How does a small helical protein hold a surface that is greasy in one place and positively charged in the next? Our target, a zinc finger RNA-binding protein-like sequence from Bilateria, poses that problem: a helix bearing leucines lies beside a region rich in lysine and arginine.

Here is the target: MDDAKVEASKPATPSQGDSKTEDSLSALAALQSDVQPVGHDYVEEVRNDEGKVIRFHCKLCECSFNDPNAKEMHLKGRRHRLQYKKKVNPELQVEVKPSIRARKIQEEKMRKQMQKEEYWRRREEEERWRMEMRYG

And here is our starting minibinder: GRFRRLFEELEDRFDDEYDDALDYFEQVFDIAEEMGLSDEQLEELFDELYEMHKNMEPFRRMYRAFKRLMRRQ

This is the structural model for those sequences.
């Protein structure tokens, strides 16, 4: 389901220097330009007495930023685009992935379940061995 | 790989209110791993990105946590 990351590494033309760091910056810039921010109309600007914007507030996610770059990063963020899809435009395509926290919780549950199964399997083996010793 | 595991360890230190910064960092880690960067090159990459984004408090906090994580490696 999550194959988009490979495509994000589409061939960036090597610059005149062969530095991997410069190539990585170019690839990141290309990836960031492909993500379309949405919902600019839902961001409110709070201004000071001089008319200067001092804070941004997203009404869809109910969060605030004190910096225009943070606003831009938010509007491109997966969380925000999901909120926009849910509340404004259901046809927007957003990459679906489980939250990383939810995935870790599920993995912990599976690990505990496997430990329980191993425990009962060993007790069953011990019981069978005890029965063999008694009858044998 | 290794950079994916480093990102996941970094992610453990932040609540979901940092999801925007986490999404950005994840993309950087993924690109760095695909391009075969060394640990030193990854740090150089994030140092450059820090200069662009240091006015954002969530980014600064995550960058500092990243630098601490890299020192323990």
């Amino acid at each position: 389901m999550d194959d988009a990351k490979v495509e994000a590494s589409k061939p960036a033309t090597p610059s005149q220097g062969d530095s991997k760091t410069e190539d990585s910056l170019s690839a990141l810039a290309a990836l960031q330009s492909d993500v379309q921010p949405v919902g600019h109309d839902y961001v409110e600007e709070v201004r000071n007495d001089e008319g200067k914007v001092i804070r941004f507030h997203c009404k869809l996610c109910e969060c605030s930023f004190n910096d225009p770059n943070a606003k831009e990063m938010h509007l491109k963020g997966r969380r925000h685009r999901l909120q926009y899809k849910k509340k404004v435009n259901p046809e927007l395509q957003v990459e679906v992935k489980p939250s990383i926290r939810a995935r870790k919780i599920q993995e912990e549950k599976m690990r505990k379940q496997m430990q329980k199964e191993e425990y009962w399997r060993r007790r069953e083996e011990e019981e069978r061995w005890r029965m063999e010793m008694r009858y044998g | 790989g290794r950079f994916r595991r480093l990102f996941e360890e970094l992610e453990d230190r932040f609540d979901d209110e940092y999801d925007d910064a986490l999404d950005y960092f994840e993309q950087v880690f993924d690109i760095a791993e695909e391009m075969g960067l060394s640990d030193e090159q990854l740090e150089e990459l994030f140092d450059e990105l820090y200069e662009m984004h240091k006015n954002m408090e969530p980014f600064r906090r995550m960058y500092r946590a990243f630098k601490r994580l890299m020192r323990r490696q």

Every structure and binding effect we discuss is computed, and none is measured.

At the outset, the binder's second and third helices cover target Leu25 and Leu28, while binder Asp19 and Asp20 meet target Arg79 and His74. Each design edits the best binder so far, the incumbent, and is compared with it. Edits carry forward only when a design becomes the incumbent.

## Design 1: positions 20 and 44

We change aspartate 20 to lysine and glutamate 44 to phenylalanine, and predicted affinity is far lower. Binder Asp20 hydrogen-bonds to target His74, while Glu44 only grazes target Thr21. The variant has no reliable placement. Reversing a charge near the basic region is a plausible cause, though the phenylalanine may contribute.

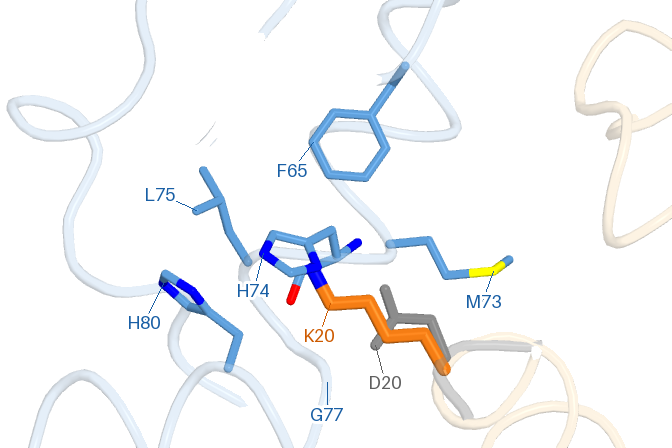
Aspartate 20 to lysine, overlaid on the earlier pose near target His74, with the old side chain gray, the new one orange and target residues blue. These views use one predicted model apiece and draw its polar contacts as dashes; the discussion ignores those that don't recur across predictions.

## Design 2: positions 44 and 45

With glutamate 44 to glutamine and leucine 45 to phenylalanine, the design underperforms in silico. Leu45, on the binder's third helix, rests against target Ser24 and Leu25. A rigid ring may fit there less comfortably, but the new pose is too uncertain to tell.

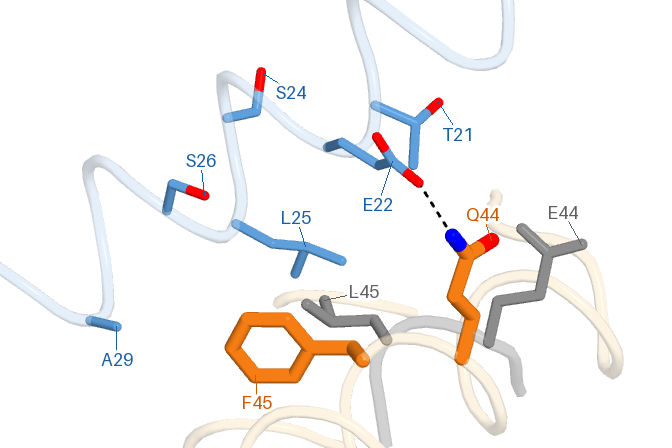
Leucine 45 to phenylalanine and glutamate 44 to glutamine, beside target Thr21, Ser24 and Leu25.

## Design 3: position 23

Aspartate 23 to glutamate comes out ahead in the prediction, giving us a new incumbent. Before and after, this second-helix residue only brushes target Gly77, Arg78 and Lys97, so the contacts do not explain the gain. Perhaps the extra methylene lets the negative charge settle better among its positive neighbours.

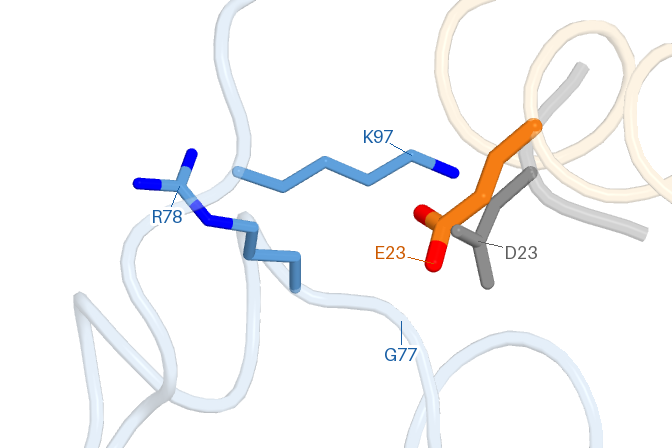
Aspartate 23 to glutamate, with target Gly77, Arg78 and Lys97.

## Design 4: position 23

Now take glutamate 23 to arginine: the predicted effect is strongly negative. Where the acid sits near target Arg78 and Lys97, we introduce another positive charge, and no dependable pose emerges. This edit stands alone, and charge repulsion is the natural inference.

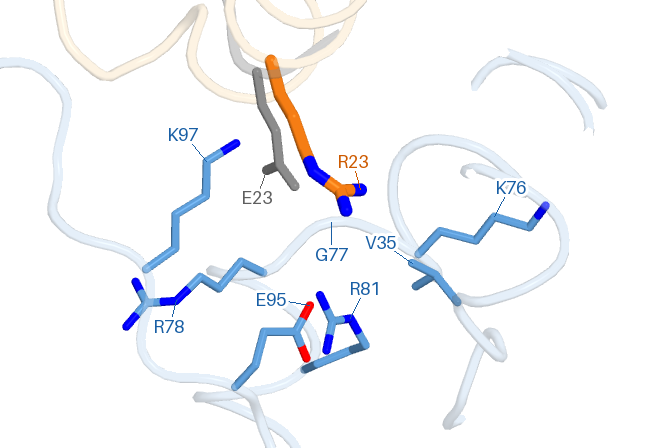
Glutamate 23 to arginine, overlaid on the earlier pose near target Arg78, Arg81 and Lys97.

## Design 5: positions 11 and 48

Changing glutamate 11 to isoleucine and glutamate 48 to tyrosine is expected to reduce affinity greatly. In the incumbent, first-helix Glu11 lies against target Ile100, and third-helix Glu48 skims target Thr21 and Leu25. The variant cannot be placed with confidence. Removing these acids may weaken attraction to a basic site.

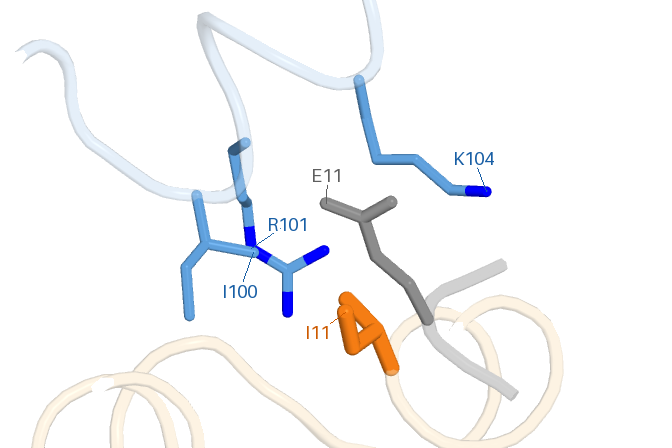
Glutamate 11 to isoleucine, near target Ile100, Arg101 and Lys104.

## Design 6: positions 22 and 26

Leucine 22 to phenylalanine, paired with glutamate 26 to aspartate, comes out behind in the prediction. Binder position 22 has no lasting target contact in either form. Position 26 trades a light touch on target Ile100 for a salt bridge to target Arg103. That looks attractive, so the contacts leave the loss unexplained; the larger ring might disturb the binder's own packing.

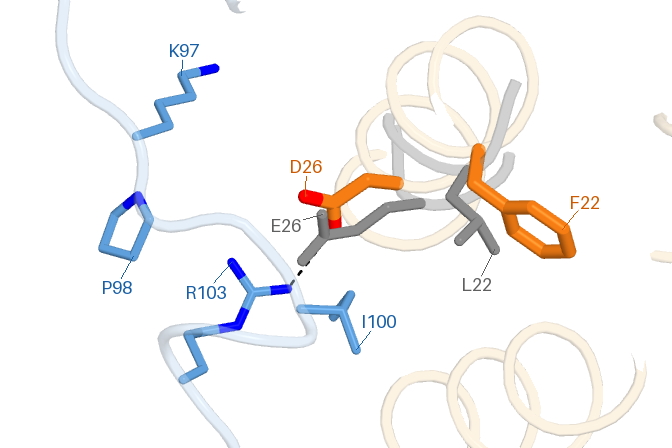
Glutamate 26 to aspartate and leucine 22 to phenylalanine, with target Lys97, Ile100 and Arg103.

## Design 7: positions 41 and 52

For glutamine 41 to leucine with methionine 52 to leucine, predicted affinity is much lower. Both sit on the binder's third helix, Gln41 just reaching target Lys20 and Thr21, and Met52 just reaching target Leu25 and Asn69. The variant finds no convincing pose, and such faint contacts hardly account for so large a loss.

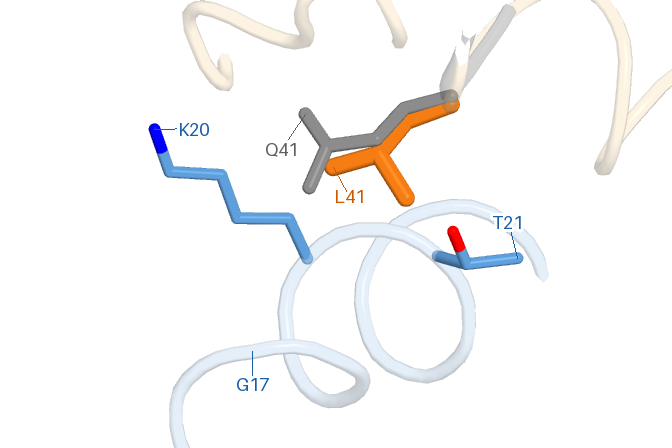
Glutamine 41 to leucine, overlaid on the earlier pose beside target Lys20 and Thr21.

## Design 8: positions 45 and 49

We combine leucine 45 to phenylalanine with leucine 49 to methionine, and the design underperforms badly in silico. Together these binder leucines cover target Thr21, Ser24, Leu25 and Leu28. With a bulky ring and a more flexible chain in their place, the pose becomes uncertain. Leucine's compact, branched shape probably suits this helix better.

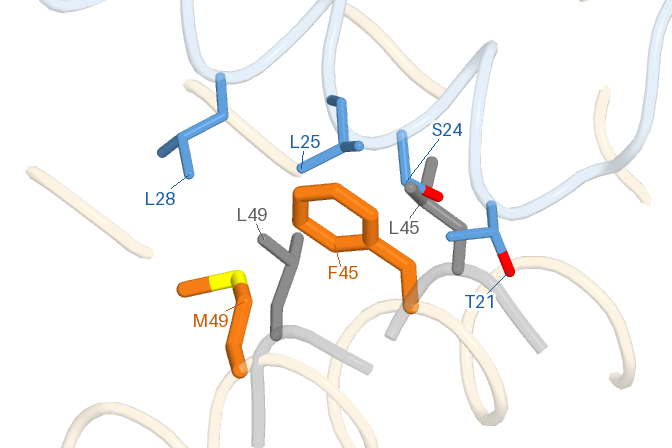
Leucine 45 to phenylalanine and leucine 49 to methionine, facing target Ser24, Leu25 and Leu28.

## Design 9: positions 31 and 41

Isoleucine 31 to valine and glutamine 41 to glutamate have a positive predicted effect, and both enter the incumbent. The smaller valine keeps target Ser24 and Leu28 but releases Ala27 and Leu31. Binder Glu41 now lies against target Lys20, a sensible pairing of charges.

The binder also shifts, bringing its Gln27 onto target Leu28 and Leu31 and its Glu48 onto target Leu25. Better overall seating may explain the gain, but we cannot credit either edit alone.

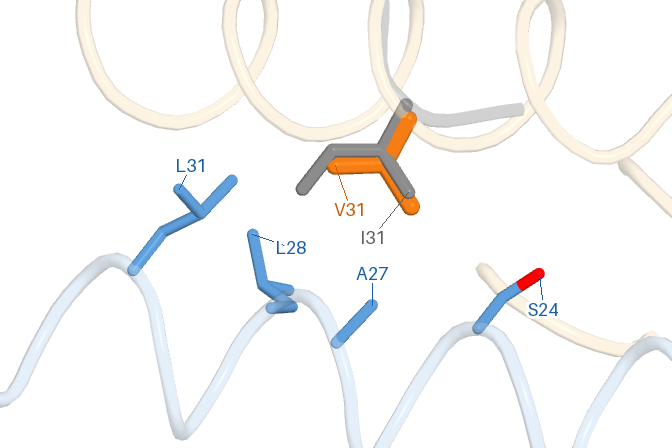
Isoleucine 31 to valine, with the old binder overlaid on the new pose by target Ser24, Ala27, Leu28 and Leu31.

## Design 10: positions 5 and 37

Arginine 5 to tyrosine with leucine 37 to phenylalanine comes out far behind in the prediction. Binder position 5 makes no steady contact, and loop position 37 meets target Lys20 either way. As the pose moves, binder Glu41 gains a salt bridge to that lysine, while Gln27 leaves target Leu28. These changes do not clearly explain the size of the loss.

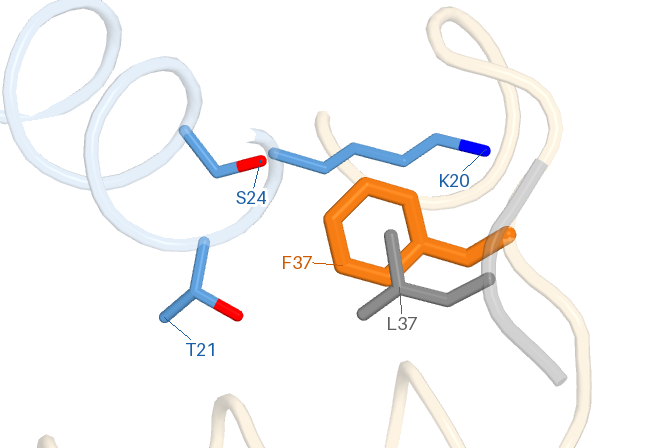
Leucine 37 to phenylalanine, next to target Lys20, Thr21 and Ser24.

## Design 11: positions 4 and 57

Next come arginine 4 to lysine and glutamate 57 to tyrosine, and predicted affinity is lower. Locally, only a glancing contact between binder Glu57 and target Asn66 disappears. But the binder moves, losing Asp19's salt bridge to target Arg79 and the packing of Asp20 and Glu23 against target His74 and Gly77. The cost seems to arise away from the edits.

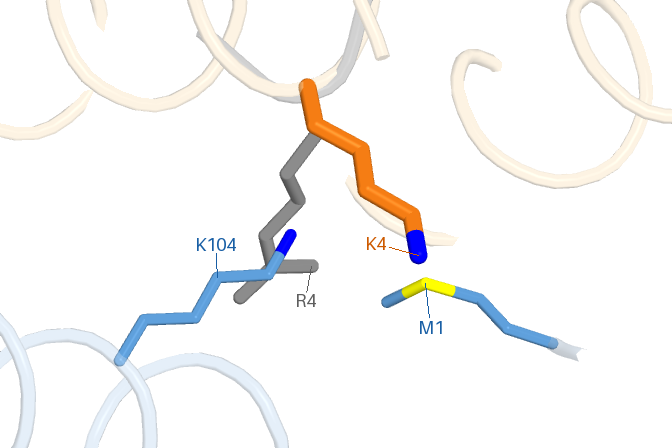
Arginine 4 to lysine, with the old binder overlaid on the new pose near target Met1 and Lys104.

## Design 12: positions 2 and 27

Arginine 2 to phenylalanine and glutamine 27 to valine are together expected to reduce affinity. Binder position 2 stays off the interface. Gln27 lies across target Leu28 and Leu31, which valine scarcely reaches in the shifted pose. Length may matter more here than hydrophobicity.

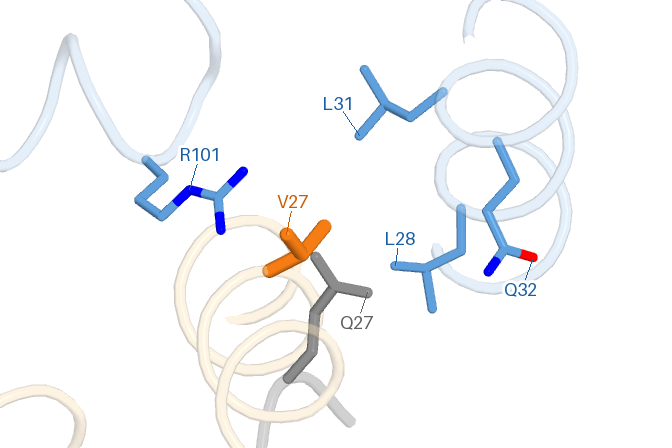
Glutamine 27 to valine, opposite target Leu28, Leu31 and Gln32.

## Design 13: positions 20 and 48

With aspartate 20 to glutamine and glutamate 48 to aspartate, the predicted effect is sharply negative. The incumbent's Asp20 hydrogen-bonds to target His74, and its Glu48 leans on target Leu25; the variant has no trustworthy pose. Glutamine can still accept a hydrogen bond, so aspartate's charge or size may matter, although shortening residue 48 could also be responsible.

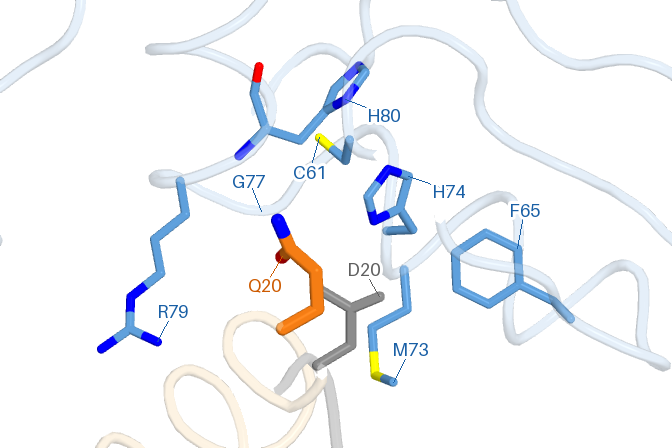
Aspartate 20 to glutamine, among target Met73, His74 and Arg79.

## Design 14: positions 33 and 49

Glutamate 33 to alanine plus leucine 49 to phenylalanine underperforms heavily in silico. Binder Glu33 has no regular partner, whereas Leu49 nestles against target Leu25 and Leu28. Crowding by the ring is a reasonable suspicion, but we have no reliable pose to check it against.

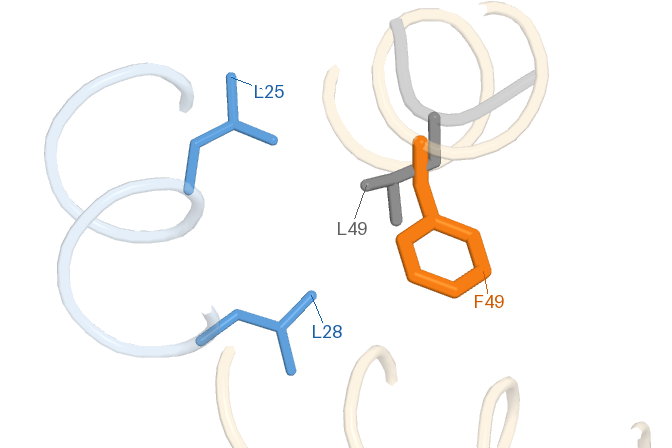
Leucine 49 to phenylalanine, overlaid on the earlier pose against target Leu25 and Leu28.

## Design 15: position 1

Glycine 1 to serine leaves predicted affinity about the same, so the incumbent stays. Neither residue at the binder's tip holds the target. The pose shifts and binder Gln27 loses its packing against target Leu28 and Leu31, which suggests that this packing is dispensable and makes our reading of design 12 less certain.

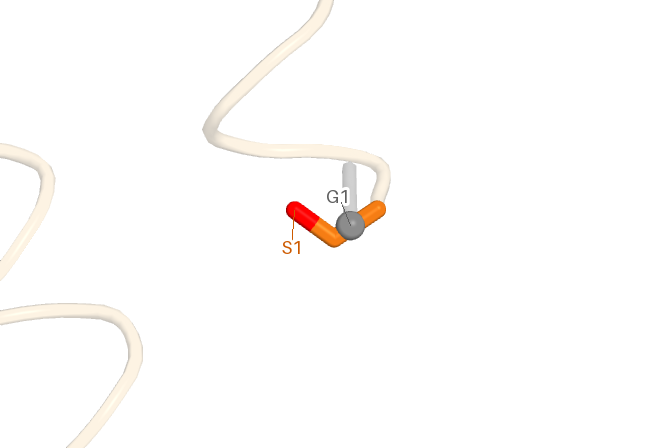
Glycine 1 to serine, with the old binder overlaid on the new pose and no target residue near enough to draw.

## Design 16: positions 21 and 44

Alanine 21 to valine and glutamate 44 to arginine are expected to enhance affinity, and this becomes the incumbent. Binder position 21 brushes target Met73 as before. Position 44 gives up a hydrogen bond to target Thr21 and forms a salt bridge with target Asp18.

In the shifted pose, binder Asp30 pairs with target Lys97, while Gln27 slips off target Leu28 and Leu31. A long, positive side chain plausibly suits the local acid, though the valine may share the credit.

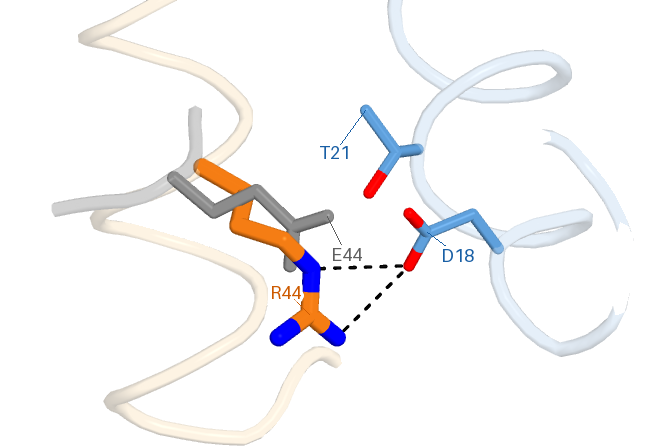
Glutamate 44 to arginine, with target Asp18 and Thr21.

## Design 17: positions 11 and 23

After glutamate 11 to aspartate and glutamate 23 to isoleucine, predicted affinity is far lower. Binder Glu11 only grazes target Arg101, but Glu23 by now rests on target Gly77 and Arg78 and hydrogen-bonds to the latter's backbone. Isoleucine's side chain offers neither that bond nor the charge, which may be why no clear pose emerges.

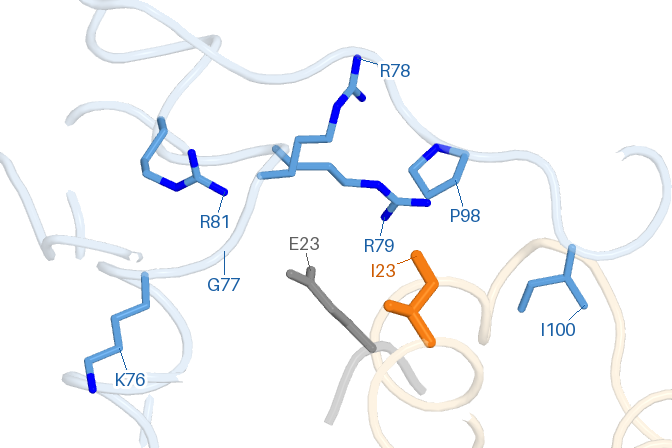
Glutamate 23 to isoleucine, beside target Gly77, Arg78 and Arg79.

## Design 18: positions 1 and 56

Glycine 1 to serine returns with methionine 56 to asparagine, and the predicted effect is negative. From a binder loop, Met56 spreads over target Asp67, Asn69, Ala70 and Met73. Asparagine keeps Ala70 and makes a backbone hydrogen bond to Asp67, but gives up the remaining packing. Binder Asp30 also loses target Lys97. Since the serine alone is neutral in design 15, the asparagine is the likelier cause.

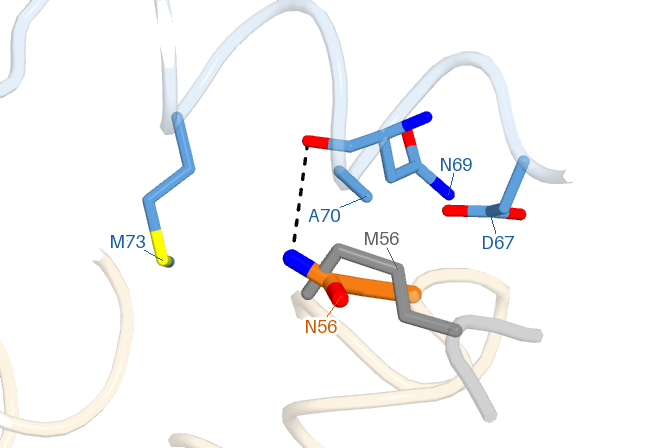
Methionine 56 to asparagine, against target Asp67, Asn69, Ala70 and Met73.

## Design 19: positions 19 and 45

Aspartate 19 to glutamate with leucine 45 to phenylalanine comes out far behind in the prediction. Binder Glu19 keeps the salt bridge to target Arg79 and adds another to Arg101, while Phe45 exchanges target Thr21 for Leu28. Elsewhere, binder Asp30 loses target Lys97 and Met56 loses target Asp67. Every design containing Phe45 underperforms, which casts suspicion on the ring, though it is never tested alone.

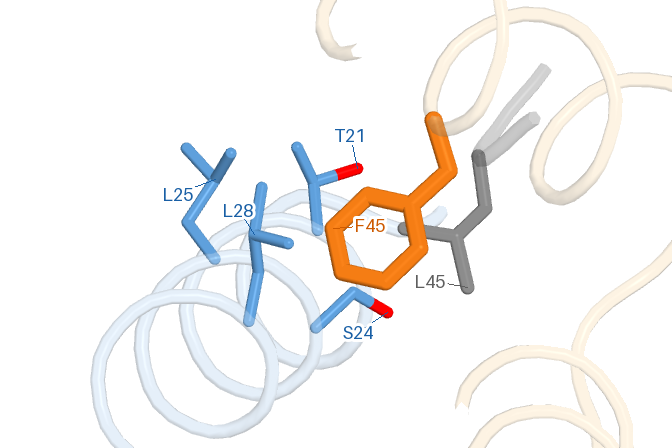
Leucine 45 to phenylalanine, with target Thr21, Ser24, Leu25 and Leu28.

## What this target wants

The best overall is design 16, with far higher predicted affinity than the start and a confidently modelled interface. It carries alanine 21 to valine, aspartate 23 to glutamate, isoleucine 31 to valine, glutamine 41 to glutamate and glutamate 44 to arginine.

Here is its sequence: GRFRRLFEELEDRFDDEYDDVLEYFEQVFDVAEEMGLSDEELERLFDELYEMHKNMEPFRRMYRAFKRLMRRQ

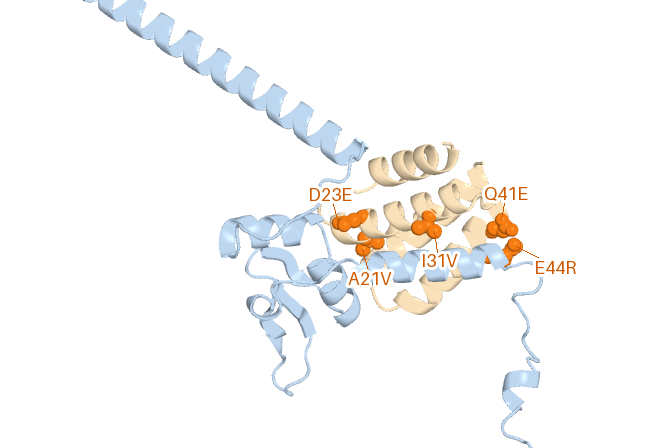
The whole final complex, with the target pale blue, the binder pale orange and side chains that differ from the start as orange spheres.

The predictions favor acids facing the target's basic region: binder Asp19 at target Arg79, Asp20 at His74 and Glu23 at Arg78, supported by Asp12 at Lys104 and Asp30 at Lys97. Position 23 gives our cleanest evidence, with glutamate ahead of aspartate and far ahead of arginine.

Along the target's leucine-bearing helix, they favor modest aliphatic side chains at binder Val28, Val31, Leu45 and Leu49, alongside Tyr24 and a Gln27 that hydrogen-bonds to target Gln32. Binder Met56 supplies a long, flexible side chain for the patch around target Met73. At the edge, charges match locally, with binder Glu41 beside target Lys20 and binder Arg44 paired with target Asp18.

The predictions disfavor removing the acid at binder position 20 or 23, placing phenylalanine at 37, 45 or 49, and making 56 short and polar. Most of those warnings come from paired edits and remain inferences. And since several designs gain a salt bridge yet underperform in silico, any new contact has to be weighed against what happens across the whole interface.